The target was the Hpt domain-containing protein from Litorilinea aerophila.

Target sequence: MLYLKATGSLLPLCYHLHPPFASTSIGPARCCERNVMNQSMDNNKPDAASSESASLPPAISQEEFQAVVEMIGPDEPDLMVELIDTYLEESGMLVETLLQPPREDNQEARLRAAHSLKSSSASLGALHLSRLCADLEAYLRGRGGELDEERQVQQIVAERERVVLALQAEKARLQQS

Starting minibinder sequence: DSLEAFLRYVKELFDFLDDAMEYVIENGGGNSRFFIRVIRLFRRVKRKVRKQLKEKIEEERKQ

Modelled complex:
Amino acid sequence: MLYLKATGSLLPLCYHLHPPFASTSIGPARCCERNVMNQSMDNNKPDAASSESASLPPAISQEEFQAVVEMIGPDEPDLMVELIDTYLEESGMLVETLLQPPREDNQEARLRAAHSLKSSSASLGALHLSRLCADLEAYLRGRGGELDEERQVQQIVAERERVVLALQAEKARLQQS
Amino acid sequence: DSLEAFLRYVKELFDFLDDAMEYVIENGGGNSRFFIRVIRLFRRVKRKVRKQLKEKIEEERKQ
């Protein structure tokens, strides 16, 4: 926990002096690790995806994906292919982490995996997968109400399979030029 | 205006790459080859986007 905040560099070190939620040990131990991180951000992100969950969207938003292609430069398809390959490998590792049974020693790793999969998926246009991960992240932070965690992870795995197929098709198109 | 939109998207992309790199550093240490590949790739992507940003700025100055 401590090194996570230090390596994060996004949060002030001293900001974490308040006590954690009620169940932890005495306030002096790790009084600040979770509560301050993203309270308002969790409230701000998810609602854009709700309109798309009313009808199952394509696994990849073409508008978002093409914006990334444009920024990298359509004259360098090899670089875009490498970015896709890196995402595919990373997202597989993140899903493997989420598939582990919850334990006391892996709760933080599972939370970070949900967060990272949410962010990387959104950036490549996998908006439905990103929404599923945002809901899991909120639940793991104690904010999601009642969520069936095992069912949510299964939905994440299934949606990632859709994303894999879509990104492999995009990669093939980039390599045809 | 066109430059402003491009700058906003560049910032969003760089924030994503930085967040992803941070995760890989924290969790990919057991696979050092994957870790090195991600760092090299993201640095190359950033360099390419900065080059396009410079070109956009130069176009704006000529107008």
């Amino acid at each position: 926990m401590l090194y996570l905040k230090a390596t994060g560099s996004l949060l002030p070190l001293c900001y974490h002096l308040h006590p954690p939620f009620a169940s932890t040990s005495i306030g002096p131990a790790r009084c600040c690790e979770r509560n301050v991180m993203n309270q308002s951000m969790d409230n701000n992100k998810p609602d854009a995806a709700s309109s798309e969950s009313a009808s199952l969207p394509p696994a990849i938003s073409q508008e978002e994906f093409q914006a990334v292609v444009e920024m990298i430069g359509p004259d360098e398809p090899d670089l875009m292919v490498e970015l896709i390959d890196t995402y595919l490998e990373e997202s597989g590792m993140l899903v493997e982490t989420l598939l582990q049974p919850p334990r006391e020693d892996n709760q933080e790793a599972r939370l970070r995996a949900a967060h990272s999969l949410k962010s990387s998926s959104a950036s490549l246009g996998a908006l439905h997968l990103s929404r599923l991960c945002a809901d899991l992240e909120a639940y793991l932070r104690g904010r999601g109400g009642e969520l069936d965690e095992e069912r949510q992870v299964q939905q994440i795995v299934a949606e990632r399979e859709r994303v894999v197929l879509a990104l492999q098709a995009e990669k093939a198109r980039l390599q045809q030029s | 205006d066109s430059l402003e939109a491009f700058l906003r998207y560049v910032k969003e992309l760089f924030d994503f790459l930085d967040d992803a790199m941070e995760y890989v550093i924290e969790n990919g240490g057991g696979n050092s080859r994957f870790f090195i590949r991600v760092i090299r790739l993201f640095r190359r992507v950033k360099r390419k986007v900065r080059k396009q940003l410079k070109e956009k700025i130069e176009e704006e100055r000529k107008q």

All structures and binding effects here were computed, and would need experiments to confirm them.

After Asp18Arg, the predicted affinity for the target was lower. Asp18, in the binder's first helix, had no stable contact with the target, and the variant could not be placed reliably. The charge reversal removed no identifiable interaction, so the contacts left the loss unexplained.

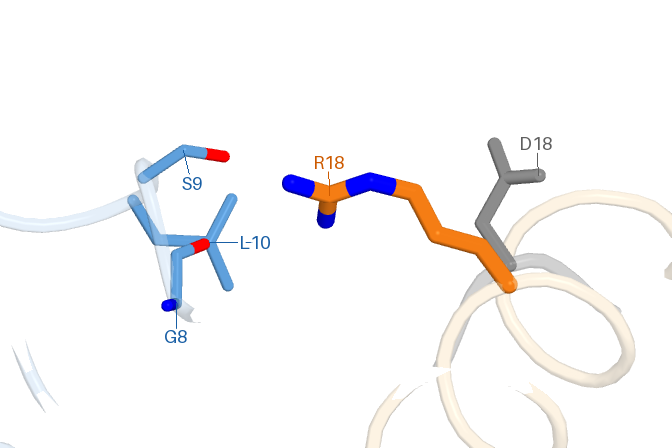
Asp18Arg laid onto the parent's pose near target Gly8, Ser9 and Leu10, with the old side chain gray, the new one orange and target residues blue. Each close-up shows one of several predicted models, with close polar atoms joined by dashes; the text counts only contacts that most of the models share.

The main point about Glu22Met + Val38Ile was that it weakened the modelled interaction. Glu22, in the first helix, had made no lasting contact, while Val38, in the second, had rested against target Thr86. No dependable pose emerged. A larger side chain may have crowded Thr86, but the replacements were not tested separately, and the starting sequence remained the parent.

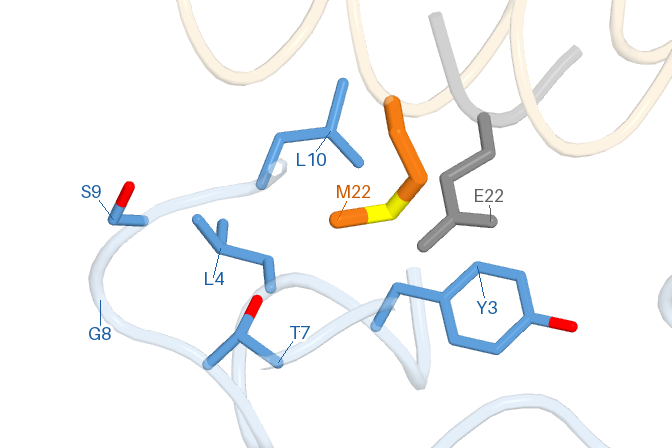
Glu22Met, shown with target Tyr3, Leu4, Thr7 and Leu10.

Benchmarked against the parent sequence, the Leu13Thr variant ranked lower for predicted binding. The binder's Leu13, in the first helix, had lain against target Met71, and with threonine the binding arrangement became uncertain. A shorter, more polar side chain probably made a poor partner for the hydrophobic methionine.

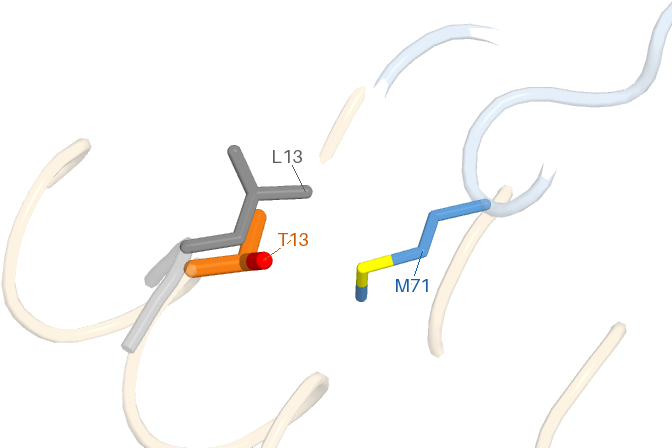
Leu13Thr laid onto the parent's pose beside target Met71.

Following Tyr9Arg + Val10Ala, the target was predicted to be bound better than by the parent sequence. In the first helix, Arg9 kept the tyrosine's contacts with target Ala67 and Met71 and added a salt bridge to target Glu64. Arginine plausibly suited this spot because its long stem could cover nonpolar surface while its tip reached the acid. Ala10 only grazed Met71, which the valine had pressed against.

The binder also shifted: its Glu12 met target Ser123, its Leu13 reached target Leu83 and its Phe16 reached target Thr86, while its Phe42 left Leu83. Neither replacement could be credited alone, and both entered the parent sequence.

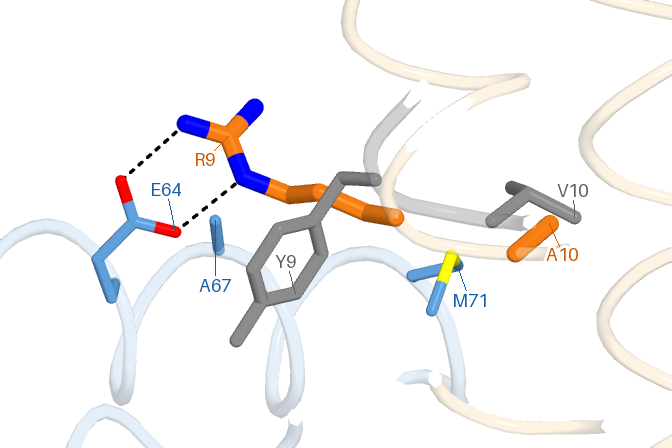
Tyr9Arg + Val10Ala with target Glu64, Ala67 and Met71, the old binder laid onto the new pose.

After Leu13Glu, the computed affinity was far lower. The binder's leucine now lay against both Met71 and Leu83 of the target, and the glutamate variant had no trustworthy pose. Burying a charge between hydrophobic side chains is costly. Together with the threonine result, this suggested that position 13 needed a nonpolar side chain of reasonable size.

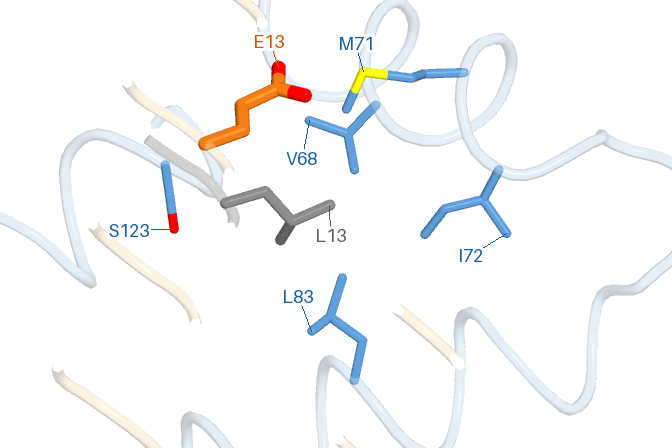
Leu13Glu laid onto the parent's pose among target Val68, Met71, Ile72, Leu83 and Ser123.

What mattered about Arg8Gln + Lys48Arg was that it weakened the predicted interaction. In the first helix, glutamine gave up Arg8's faint contact with target Glu64. In the second, Lys48 had lain along target Ile72 and Glu76, forming a salt bridge with the latter. Arg48 kept that bridge, added one to target Asp75 and hydrogen-bonded to the Ile72 backbone. However, the binder moved and its Glu12 lost target Ser123. Extra polar contacts at one site were no guarantee of a better interface, and the pair was dropped.

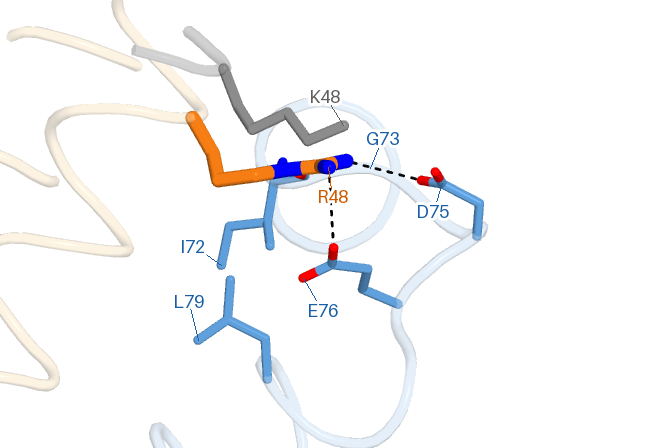
Lys48Arg with target Ile72, Asp75, Glu76 and Leu79.

Compared with the parent sequence, the Val49Phe variant ranked lower for modelled binding. Val49, in the second helix, had sat against target Met71, whereas phenylalanine found no steady partner. In the altered pose, binder Arg40 gained a salt bridge to target Glu82, but binder Arg9 lost Met71 and binder Val45 lost target Leu79. The ring was probably too bulky for the space the valine had filled.

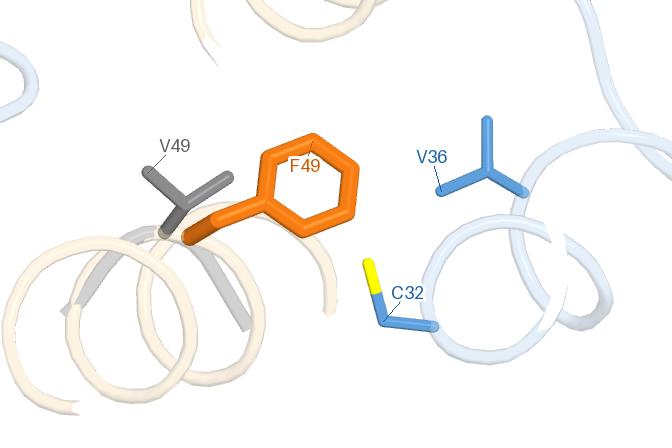
Val49Phe near target Cys32 and Val36, the old binder laid onto the new pose.

Following Glu26Thr, the target was expected to be bound about as well as by the parent sequence. Glu26, near the end of the first helix, had formed a salt bridge with target Arg112. Threonine made no persistent contact, and the pose shifted. The bridge apparently contributed little, as is common for ion pairs exposed to water. The parent kept Glu26.

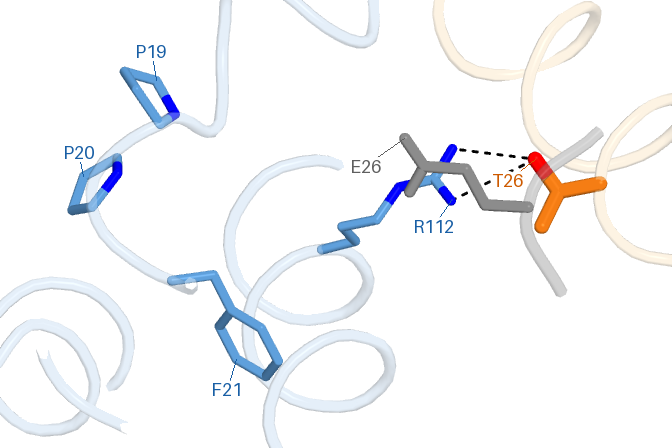
Glu26Thr with target Pro19, Pro20, Phe21 and Arg112.

After Glu12Ile + Arg44Lys, the predicted affinity was lower. Ile12 touched target Ser123 as the glutamate had. Arg44, in the second helix, had formed salt bridges with target Glu76, Asp78 and Glu82 while leaning on Leu79, and lysine retained only the Leu79 contact. The binder moved, and its Phe16 lost target Glu90. Arginine's broad charged group can engage several acids more readily than lysine's amine, which may have mattered, though this pair could not establish it.

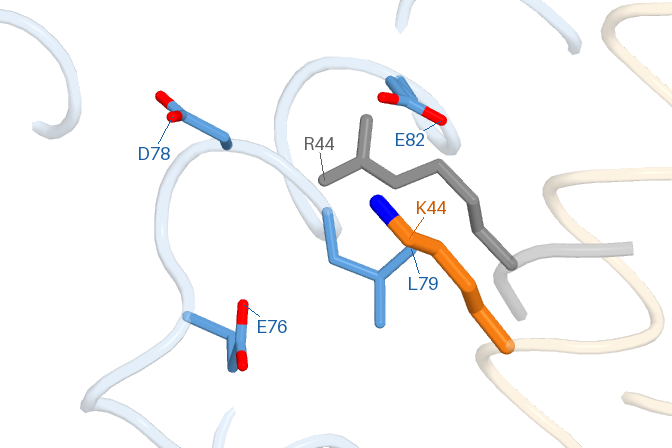
Arg44Lys with target Glu76, Asp78, Leu79 and Glu82.

The thing to know about Phe16Tyr + Glu26Gln + Leu41Ile was that it weakened the computed interaction. Phe16, in the first helix, had nestled among target Leu83, Thr86, Tyr87, Glu90 and Ser120, and tyrosine held none of these contacts. Leu41, in the second helix, had covered target Leu79, Glu82, Leu83 and Thr86, whereas isoleucine just brushed the leucines. Gln26 lost the bridge to target Arg112.

As the pose changed, binder Glu12, Leu13 and Ala20 also lost their contacts with target Ser123, Leu83 and Glu90, respectively. Since the Arg112 bridge had already seemed dispensable, the added hydroxyl at 16 or the altered branching at 41 was the likelier cause.

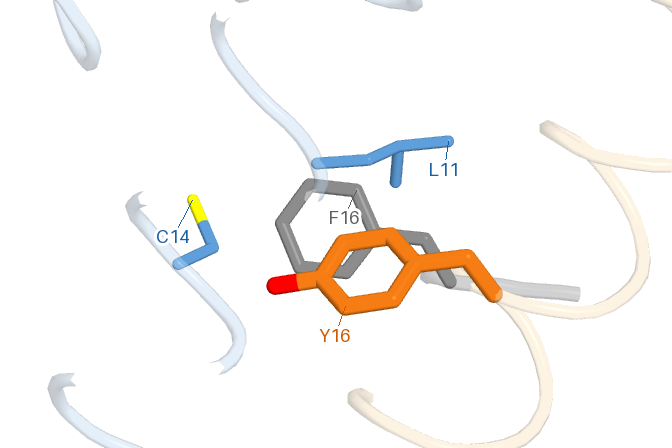
Phe16Tyr near target Leu11 and Cys14, the old binder laid onto the new pose.

Benchmarked against the parent sequence, a second Asp18Arg variant ranked higher for predicted binding. The pose shifted, but neither side chain had a stable target contact, so no direct interaction explained the gain. The same replacement had been unfavorable before Tyr9Arg + Val10Ala was present, which suggested that its effect depended on the surrounding sequence. Arg18 was carried forward.

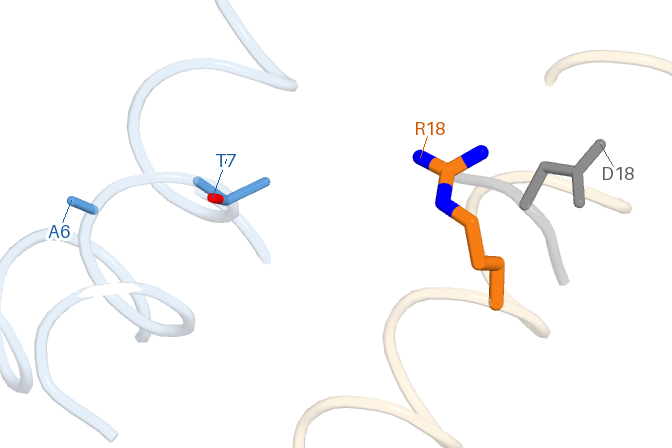
Asp18Arg with target Ala6 and Thr7.

Following Glu12Ile on its own, the target was predicted to be bound about as well as by the parent sequence. With some movement of the binder, isoleucine kept the contact with target Ser123 and added Ala122, to no evident benefit. This pointed toward Arg44Lys in the earlier pair, although the parent had since changed. Glu12 stayed.

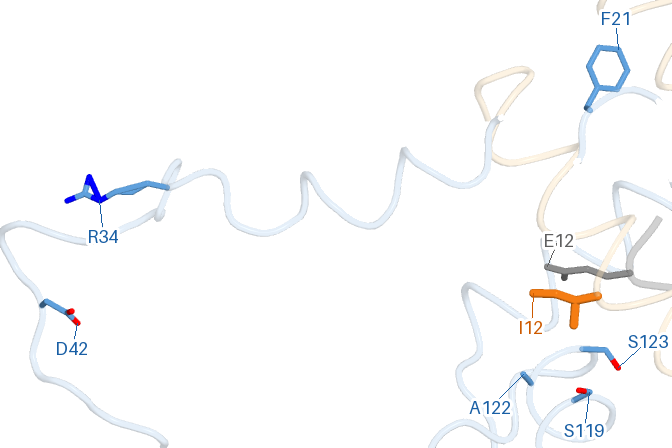
Glu12Ile with target Ser119, Ala122 and Ser123.

After Phe35Tyr + Gln52Asn, both in the second helix, the modelled affinity was about the same. Neither aromatic residue at 35 engaged the target. Gln52 had hydrogen-bonded to the backbone of target Glu70, and the shorter asparagine bonded to that of Met71 instead. The binder shifted and its Ala20 lost a backbone hydrogen bond to target Glu90. Either amide seemed able to find a backbone partner, and the parent sequence was retained.

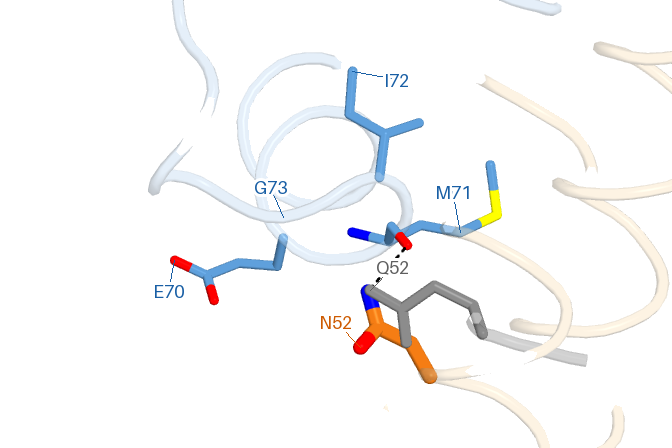
Gln52Asn with target Glu70, Met71, Ile72 and Gly73.

The notable thing about Asn31Asp + Phe34Lys + Ile36Gln was that it strengthened the predicted interaction. Phe34, early in the second helix, had rested on target Thr86, Glu89 and Met93, and lysine exchanged those contacts for a salt bridge with Glu89. Position 31, in the connecting loop, and position 36, in the second helix, had no steady target contact before or after. The pose adjusted, and binder Ala20 lost its contact with target Glu90.

Lysine may have suited this acidic edge better than a ring, while the other replacements may have helped the binder's own fold or surface. Their contributions were not separated, and all three joined the parent sequence.

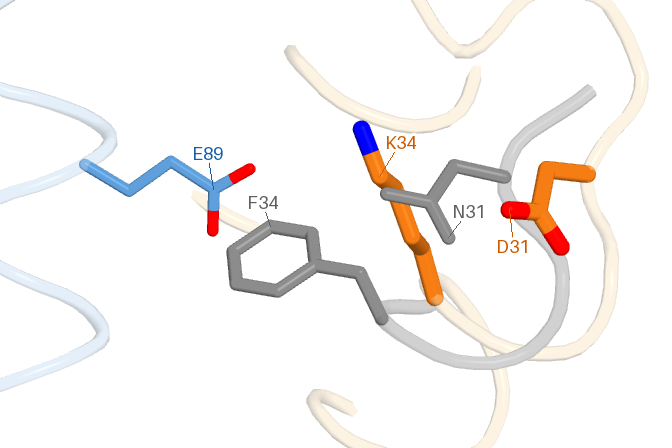
Phe34Lys and Asn31Asp with target Glu89, the old binder laid onto the new pose.

Set against the parent sequence, the Met21Leu variant ranked about equally for computed binding. Met21, in the first helix, had touched Leu17 in a target loop, and leucine lost this contact as the pose shifted. That contact seemed to carry little weight. The parent kept its methionine.

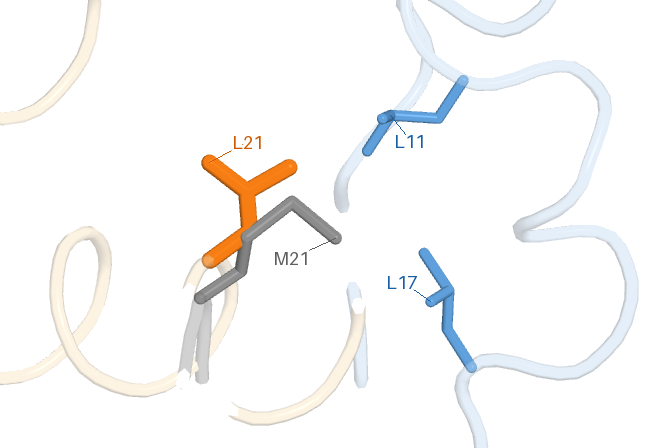
Met21Leu with target Leu11 and Leu17.

Following Ile25Tyr + Arg44Lys + Lys48Ala, the target was expected to be bound about as well as by the parent sequence. Tyr25, in the first helix, skimmed target Cys14, where isoleucine had made no stable contact. Lys44 kept target Leu79 and the bridge to Glu82, but lost Glu76 and Asp78. Ala48 still touched target Ile72 but gave up Glu76.

In the shifted pose, binder Gln52 gained target Gly73, while binder Arg8 lost its bridge to target Glu64 and binder Asp19 its hydrogen bond to target Ser116. The full network of salt bridges was therefore probably not essential, although compensation among the replacements was possible. None was adopted.

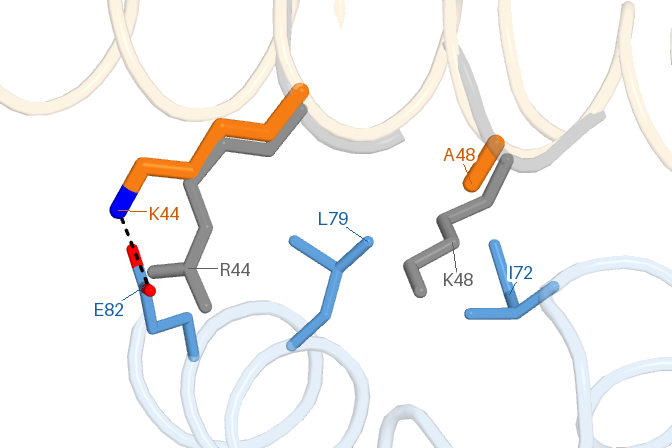
Lys48Ala and Arg44Lys with target Ile72, Leu79 and Glu82, the old binder laid onto the new pose.

After Ile39Asp, the predicted affinity was about the same. Ile39, in the second helix, had only glanced off target Leu17. Aspartate made no lasting contact, and the pose shifted. A charge was probably tolerated because this position, unlike 13, lay at the fringe of the interface. The parent sequence was unchanged.

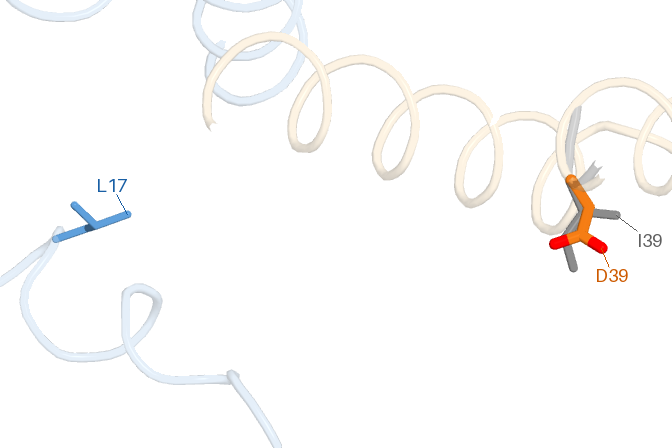
Ile39Asp beside target Leu17.

The best design was thus the starting sequence with Tyr9Arg + Val10Ala + Asp18Arg + Asn31Asp + Phe34Lys + Ile36Gln. It was predicted to bind far better than the start, with a confidently modelled interface.

Final sequence: DSLEAFLRRAKELFDFLRDAMEYVIENGGGDSRKFQRVIRLFRRVKRKVRKQLKEKIEEERKQ

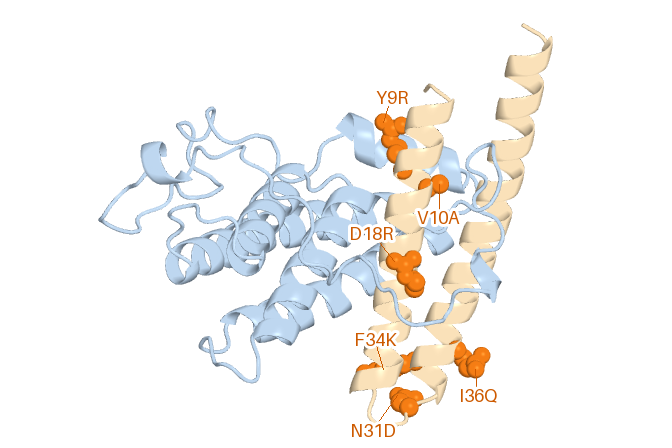
The final complex, with the target pale blue, the binder pale orange and the side chains that differ from the start as orange spheres.

The predictions favored a closely fitted hydrophobic center over target Met71, Leu79, Leu83 and Thr86. The clearest preferences on the binder were a nonpolar leucine at 13, against Met71 and Leu83, and a compact valine at 49, against Met71. Binder Phe16 sat beside target Thr86 and Tyr87, and binder Leu41 and Val45 covered target Leu79 and Leu83, though none of these was tested alone. Binder Phe14 and Phe42 added nonpolar contacts around target Leu13.

Around that center, the predictions favored long, positively charged side chains facing the target's acids: binder Arg9 at Glu64 and binder Lys34 at Glu89, each gained alongside other replacements. Binder Arg44 and Lys48 met the acidic patch around target Glu76, but seemed more negotiable. Arg18 helped only once Arg9 and Ala10 were present, while binder positions 12, 21, 26 and 39 each tolerated a replacement. The changes to avoid, by these predictions, were polar or charged residues at 13, a bulky ring at 49 and, less certainly, changes of shape at 16 and 41.